Q: The site on this DNA binding HTH domain-containing protein, from unclassified Candidatus Omnitrophota, mixes greasy side chains with charged ones, mostly on helices. How can a nanobody cover the first kind without stranding the second?

Target, possibly one domain of the protein: MDIANSFITIQKGEIYKSVIGDIEKALIEKALEYTSGNQITAARLLGINRNTIRSKIKKLNIDVNRFK

Starting nanobody: EVQLLESGGGLVQAGDSLRLSCAASGRTADIFMMGWFRQAPGKEREFVAAIIRKTGRTYYADSVKGRFTISRDNAKNTVYLQMNSLKPEDTAIYYCAALDIAVDDERGRVVIYEYWGQGTQVTVSS

A: Each trial explores that by mutating the working design, the best so far. All structures and binding effects here are model predictions, not experimental findings. Numbering is sequential along each chain, with no antibody scheme. Mutated residues are the binder's, and the partners they touch are the target's.

Q: The first trial changes glycine 108 to phenylalanine in CDR3, where the glycine only grazes target Arg44 and Leu45. What is the expected outcome?

A: Likely improved binding, so the mutation is kept. The ring lies against Thr41, Arg44 and Leu45, probably burying surface that glycine leaves open.

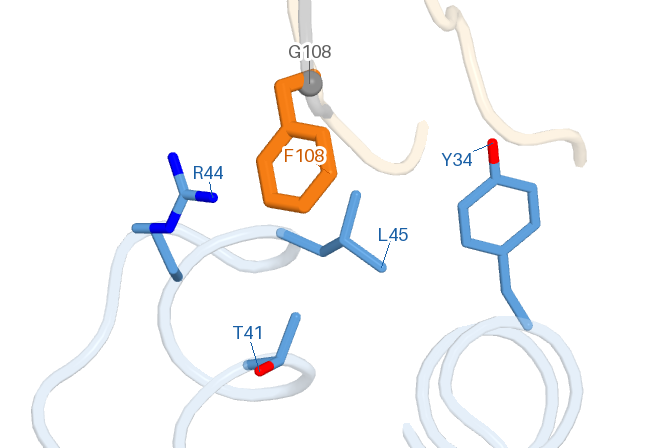
Glycine 108 to phenylalanine beside target Tyr34, Thr41, Arg44 and Leu45, with the old side chain gray, the new one orange and target residues blue. Dashes in these pictures mark polar contacts in a single prediction; only those that persist from model to model count as bonds in the text.

Q: Next come arginine 57 to lysine in CDR2 and glutamate 114 to aspartate in CDR3. Arg57 forms a salt bridge with target Asp22, while Glu114 hydrogen-bonds to Ser6 and the Phe7 backbone. Is binding preserved?

A: Preserved and improved, by prediction, and both are carried forward. Lys57 keeps the bridge and hydrogen-bonds to Ser18, as binder Tyr59 now does too. Asp114 rests against Ser6. A better polar network around Ser18 may explain the gain, but neither mutation is isolated.

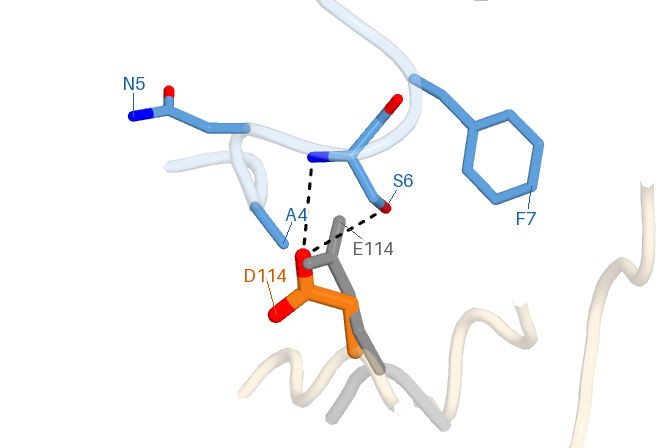
Glutamate 114 to aspartate near target Ala4, Asn5, Ser6 and Phe7.

Q: Take lysine 57 to histidine with valine 110 to leucine. Lys57 bonds to Ser18 and Asp22; Val110, in CDR3, touches Ala31, Leu45 and Leu46 and pairs backbones with Leu45. Would this outcompete the working design?

A: No, it is predicted to lose badly. His57 retains only a hydrogen bond to Asp22. Leu110 trades Ala31 for Leu27, and the backbone bonds from binder positions 109 and 110 disappear. The lost charge or a displaced loop could be responsible.

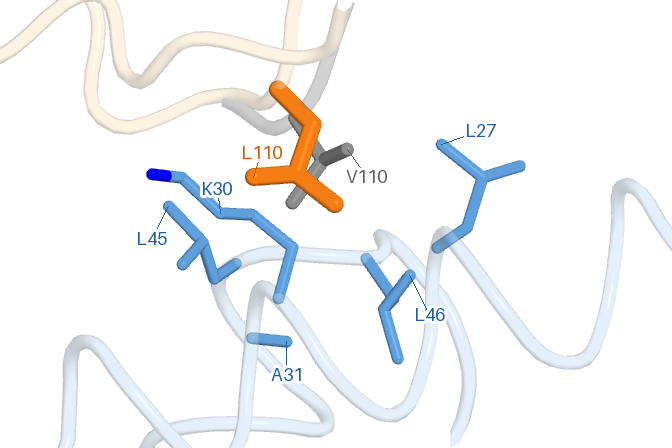
Valine 110 to leucine among target Leu27, Lys30, Ala31, Leu45 and Leu46.

Q: Consider phenylalanine 108 to aspartate with isoleucine 112 to leucine, both in CDR3. Phe108 covers Thr41, Arg44 and Leu45; Ile112 touches Ile3 and Leu27. Does the variant keep, gain or lose binding?

A: It is expected to lose binding. Asp108 forms a salt bridge with Arg44, and Leu112 adds Ala4 and Ile23. An exposed ion pair may be poor payment for the ring's coverage, though the leucine could also contribute.

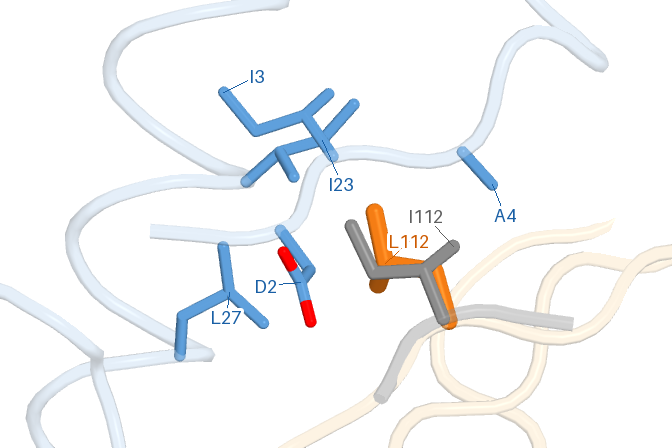
Isoleucine 112 to leucine near target Asp2, Ile3, Ala4, Ile23 and Leu27.

Q: Now lysine 57 to arginine, at Ser18 and Asp22, with arginine 109 to tyrosine in CDR3, where Arg109 hydrogen-bonds to the target Arg44 backbone. Tighter, looser or the same?

A: Much looser, in the model. Arg57 keeps both partners, but Tyr109 merely brushes Leu45. Binder Tyr59 loses a bond to Ser18, and binder Val110 leaves Ala31. Disturbance in either loop might account for it.

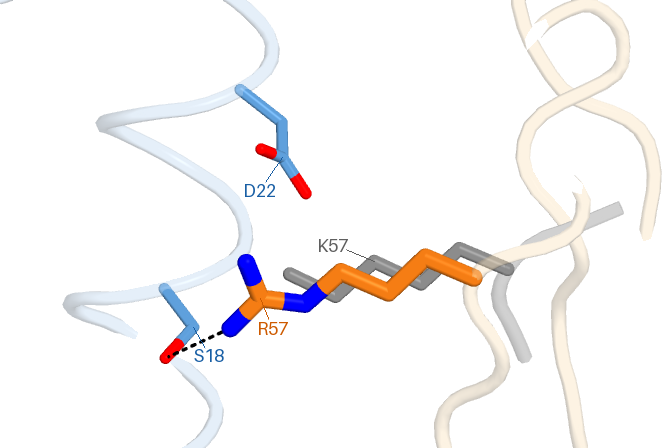
Lysine 57 to arginine beside target Ser18 and Asp22.

Q: What is expected from phenylalanine 32 to glycine in CDR1 with valine 103 to leucine in CDR3? Phe32 sits against Asp22, Ile23 and Ala26, and Val103 against Lys30 and Tyr34.

A: Likely severely impaired binding. The variant cannot be placed reliably on the target, so its contacts are unknown. Removing the ring plausibly leaves a gap, but the leucine is not cleared of blame.

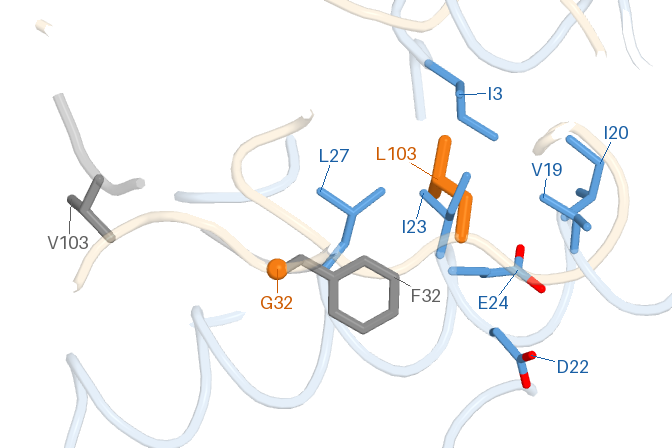
Phenylalanine 32 to glycine and valine 103 to leucine, overlaid on the earlier pose, with target Val19, Asp22, Ile23 and Leu27 among the residues drawn.

Q: Is binding preserved with phenylalanine 108 to glycine alone, removing the ring from Thr41, Arg44 and Leu45?

A: No, predicted binding is reduced. Glycine again only skims Arg44 and Leu45. This reversal supports the idea that the ring's coverage matters.

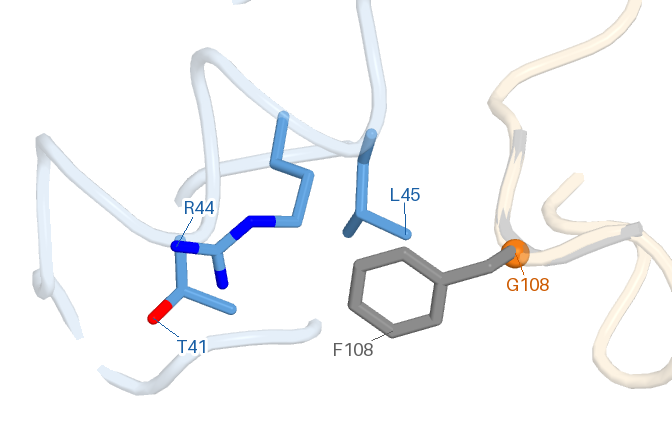
Phenylalanine 108 to glycine by target Thr41, Arg44 and Leu45.

Q: Would valine 103 to glutamine with aspartate 105 to arginine outcompete the working design? In CDR3, Val103 touches Lys30 and Tyr34, and Asp105 hydrogen-bonds to Tyr34.

A: No, it is expected to fall far behind. Gln103 keeps the same neighbours, while Arg105 leans on Tyr34 and bonds to it through its own backbone. The contacts explain little, though reversing charge near target Lys30 may be costly.

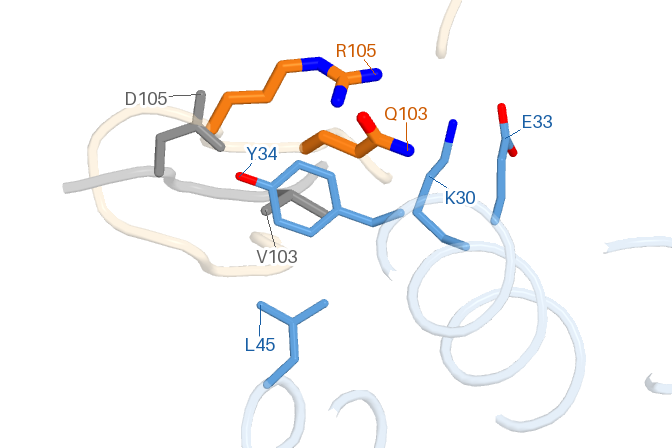
Valine 103 to glutamine and aspartate 105 to arginine near target Lys30, Glu33, Tyr34 and Leu45.

Q: Next are aspartate 30 to glutamine in CDR1 and leucine 99 to tyrosine in CDR3. Asp30 forms a salt bridge with target Lys30, and Leu99 touches Phe7. Is binding kept, gained or lost?

A: The prediction is a loss. Gln30 offers Lys30 only a hydrogen bond, Tyr99 finds no lasting partner, and binder Phe32 slips off Asp22. Both the weaker electrostatics and the missing nonpolar contact could matter.

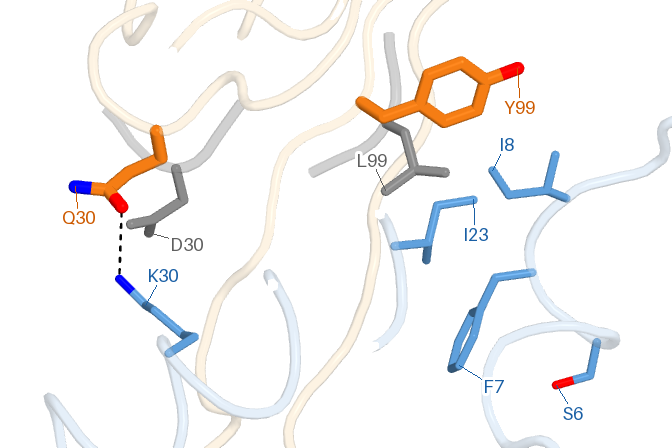
Aspartate 30 to glutamine and leucine 99 to tyrosine, with target Ser6, Phe7, Ile8, Ile23 and Lys30.

Q: What is the verdict on aspartate 100 to glutamate, at a CDR3 position with no persistent target contact?

A: Tighter, as modelled, and it joins the working design. Glu100 has no persistent partner either, so contacts do not explain the gain. An effect on loop shape is possible.

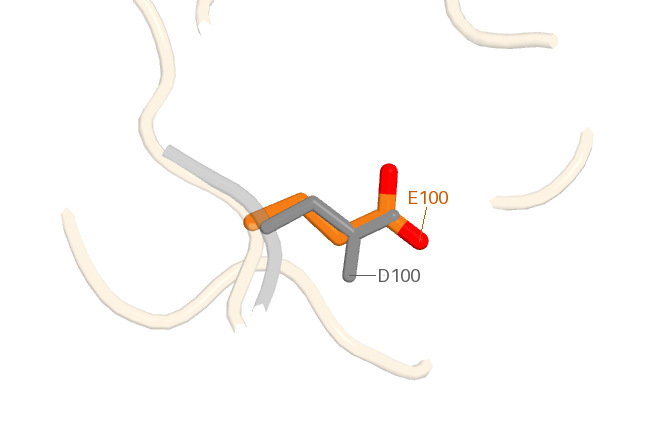
Aspartate 100 to glutamate, with no target residue close enough to draw.

Q: What outcome is expected for alanine 29 to serine in CDR1, also without a regular target partner?

A: Likely comparable binding, and Ala29 stays. Serine also makes no regular contact, so its hydroxyl seems to have little to offer.

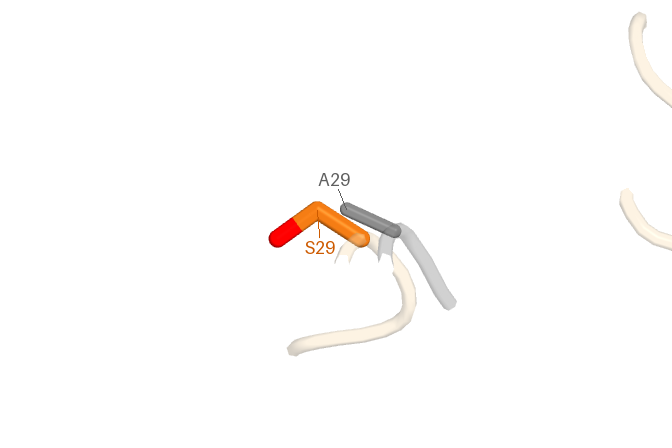
Alanine 29 to serine, with no target residue near enough to show.

Q: Does binding survive phenylalanine 32 to histidine with isoleucine 112 to leucine? Phe32 meets Asp22, Ile23 and Ala26, and Ile112 meets Ile3 and Leu27.

A: It is predicted to drop sharply, with no dependable binding geometry. A smaller, polar ring may suit Ile23 and Ala26 poorly, but Leu112 also features in an earlier losing pair.

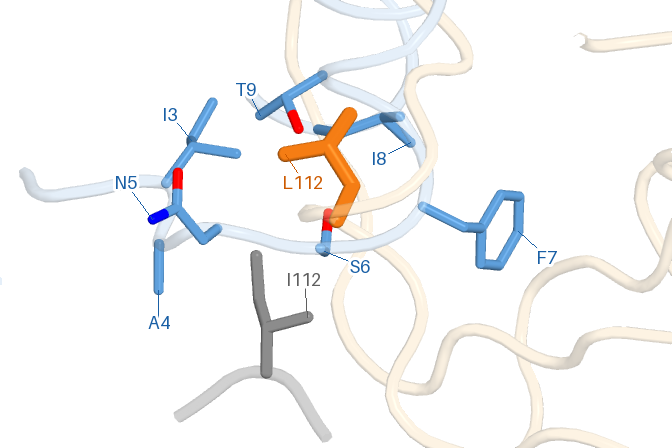
Isoleucine 112 to leucine, overlaid on the earlier pose, beside target residues Ile3 through Thr9.

Q: Would leucine 99 to threonine, at the contact with target Phe7, outcompete the working design?

A: No, it is predicted to lose heavily, and its placement is uncertain. This mutation stands alone, so position 99 matters. Threonine is probably too short and polar; tyrosine's earlier loss of contact suggests that bulk alone is no substitute for leucine's shape.

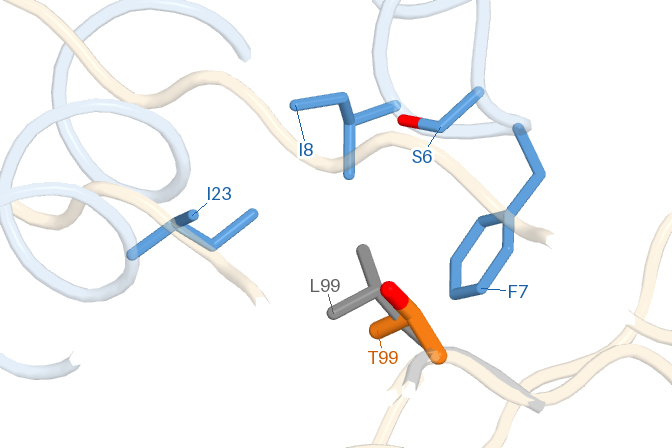
Leucine 99 to threonine, overlaid on the earlier pose, near target Ser6, Phe7, Ile8 and Ile23.

Q: Take alanine 50 to serine in CDR2 and alanine 102 to arginine in CDR3. Neither alanine consistently touches the target. Does the variant keep, gain or lose binding?

A: It is expected to gain, and both mutations are kept. Ser50 lightly touches Phe7 and Gln11, and Arg102 grazes Lys30. Binder Leu99 now reaches Ile8 and Ile23, and binder Arg45 reaches Ile10, while binder Ile101 leaves Ala26 and Val103 leaves Lys30. The benefit may come from this reseating, with neither mutation separately credited.

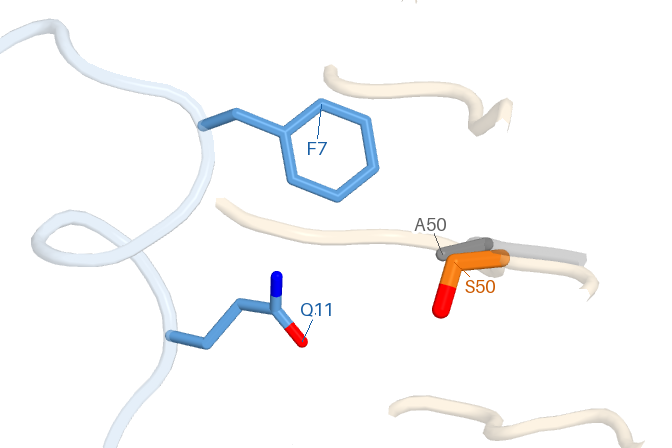
Alanine 50 to serine near target Phe7 and Gln11.

Q: Tighter, looser or the same for phenylalanine 108 to tyrosine, over Thr41, Arg44 and Leu45?

A: About the same, by prediction, so Phe108 remains. Tyrosine loses Thr41 but still covers Arg44 and Leu45, suggesting that the ring does most of the work there.

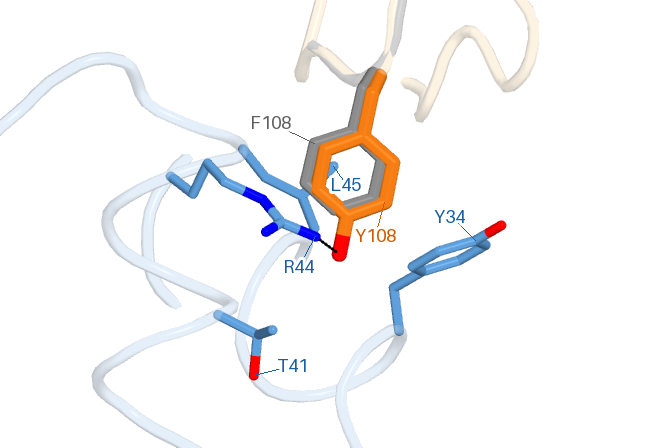
Phenylalanine 108 to tyrosine beside target Tyr34, Thr41, Arg44 and Leu45.

Q: What is expected of phenylalanine 32 to tryptophan with valine 103 to glutamate? Phe32 contacts Asp22, Ile23 and Ala26, and Val103 now contacts only Tyr34.

A: Likely greatly impaired binding, with no trustworthy model of the complex. Tryptophan may crowd the helix, or glutamate may be costly to bury against Tyr34.

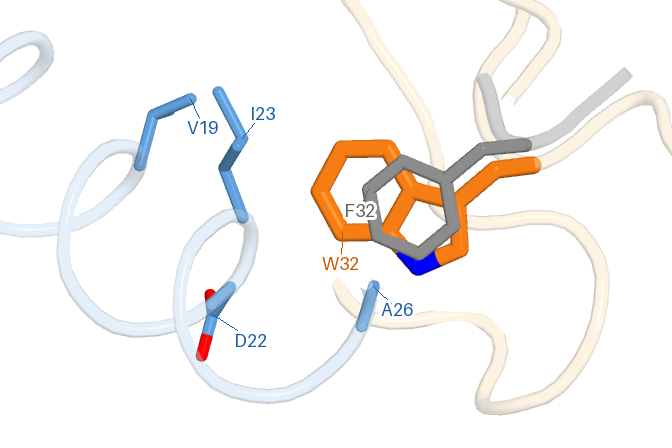
Phenylalanine 32 to tryptophan near target Val19, Asp22, Ile23 and Ala26.

Q: Is binding preserved with valine 103 to phenylalanine and aspartate 105 to isoleucine? Both original residues touch Tyr34, the aspartate also through a hydrogen bond.

A: No, it is predicted to be much reduced. Phe103 moves to Ala31 and Leu45, and Ile105 touches Tyr34 and Leu45 without the hydrogen bond. Binder Phe108 loses Thr41 and Arg44, so the added bulk seems to displace useful contacts.

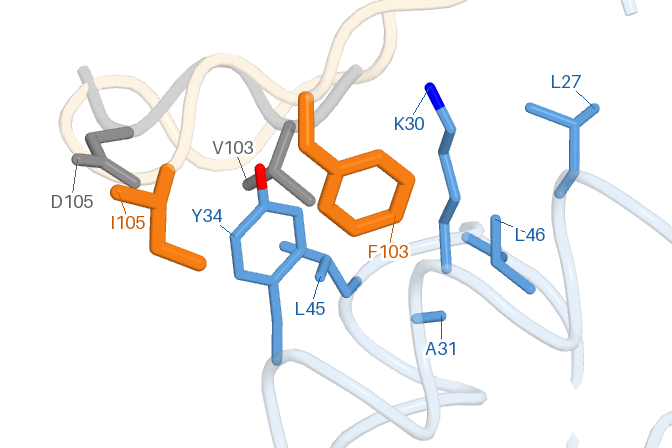
Valine 103 to phenylalanine and aspartate 105 to isoleucine, with target Leu27, Lys30, Ala31, Tyr34, Leu45 and Leu46.

Q: Would phenylalanine 32 to tyrosine with lysine 57 to arginine outcompete the working design? Phe32 lies on Asp22, Ile23 and Ala26, and Lys57 touches and ion-pairs with Asp22.

A: No, the model puts it far behind. Tyr32 hydrogen-bonds to the Asp22 backbone and Arg57 keeps the bridge, yet binder Met33, Arg45 and Phe47 lose Val19, Ile10 and Ile15, respectively. Accommodating the larger pair may pull the neighbouring surfaces apart.

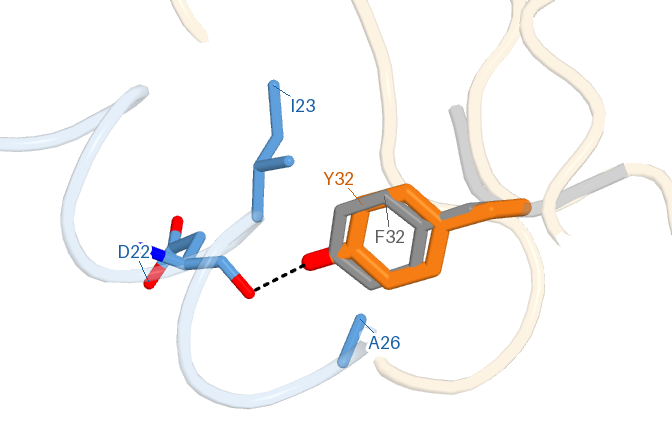
Phenylalanine 32 to tyrosine beside target Asp22, Ile23 and Ala26.

Q: Does arginine 109 to phenylalanine, replacing the residue bonded to the target Arg44 backbone, keep, gain or lose binding?

A: It is expected to lose binding. Phe109 settles against Leu45, Leu46 and Gly47, which apparently fails to repay the lost hydrogen bond. Tyrosine here also lacks that bond.

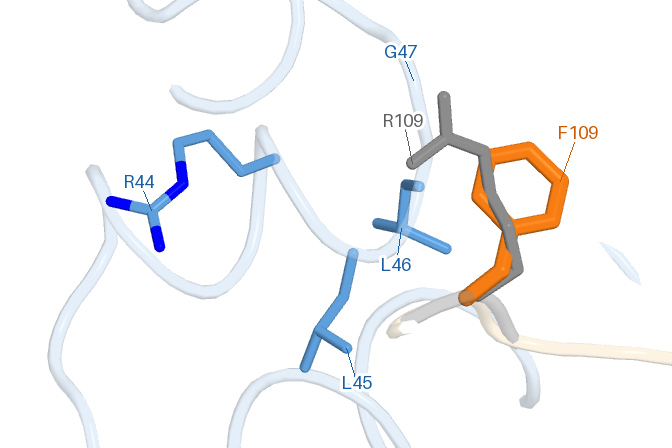
Arginine 109 to phenylalanine near target Arg44, Leu45, Leu46 and Gly47.

Q: Which design is best overall?

A: The one carrying Ser50, Lys57, Glu100, Arg102, Phe108 and Asp114. It is predicted to bind far better than the start, with a confidently modelled interface.

Final nanobody: EVQLLESGGGLVQAGDSLRLSCAASGRTADIFMMGWFRQAPGKEREFVASIIRKTGKTYYADSVKGRFTISRDNAKNTVYLQMNSLKPEDTAIYYCAALEIRVDDERFRVVIYDYWGQGTQVTVSS

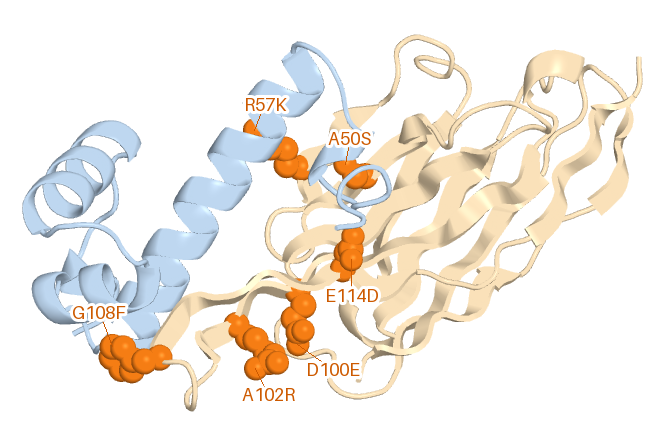
The whole final complex, with the target pale blue, the binder pale orange and side chains that differ from the start as orange spheres.

Q: What does this target want from a binder?

A: The predictions favor well-fitted nonpolar side chains bordered by specific polar bonds. The clearest evidence is for leucine at binder position 99 against target Phe7, an aromatic ring at 108 over Arg44 and Leu45, and arginine at 109 bonding to the Arg44 backbone. Glutamate at 100 helps for reasons the contacts leave open.

Paired mutations suggest, less directly, keeping binder Phe32 against Ile23 and Ala26, compact Val103 and Asp105 at Tyr34, Val110 at Leu45, and Ile112 at Leu27. They also favor binder Asp30 opposite target Lys30 and Lys57 opposite Asp22. Binder Tyr59 at Ser18 and Asp22, and framework aromatics around Phe7, Ile10 and Ile15, complete the interface but are never varied.

The changes to avoid are a short polar residue at 99, stripping the ring from 108, aromatics at 109, and probably reshaping 32 or enlarging 103. An added contact seems to help only when its neighbours keep their fit.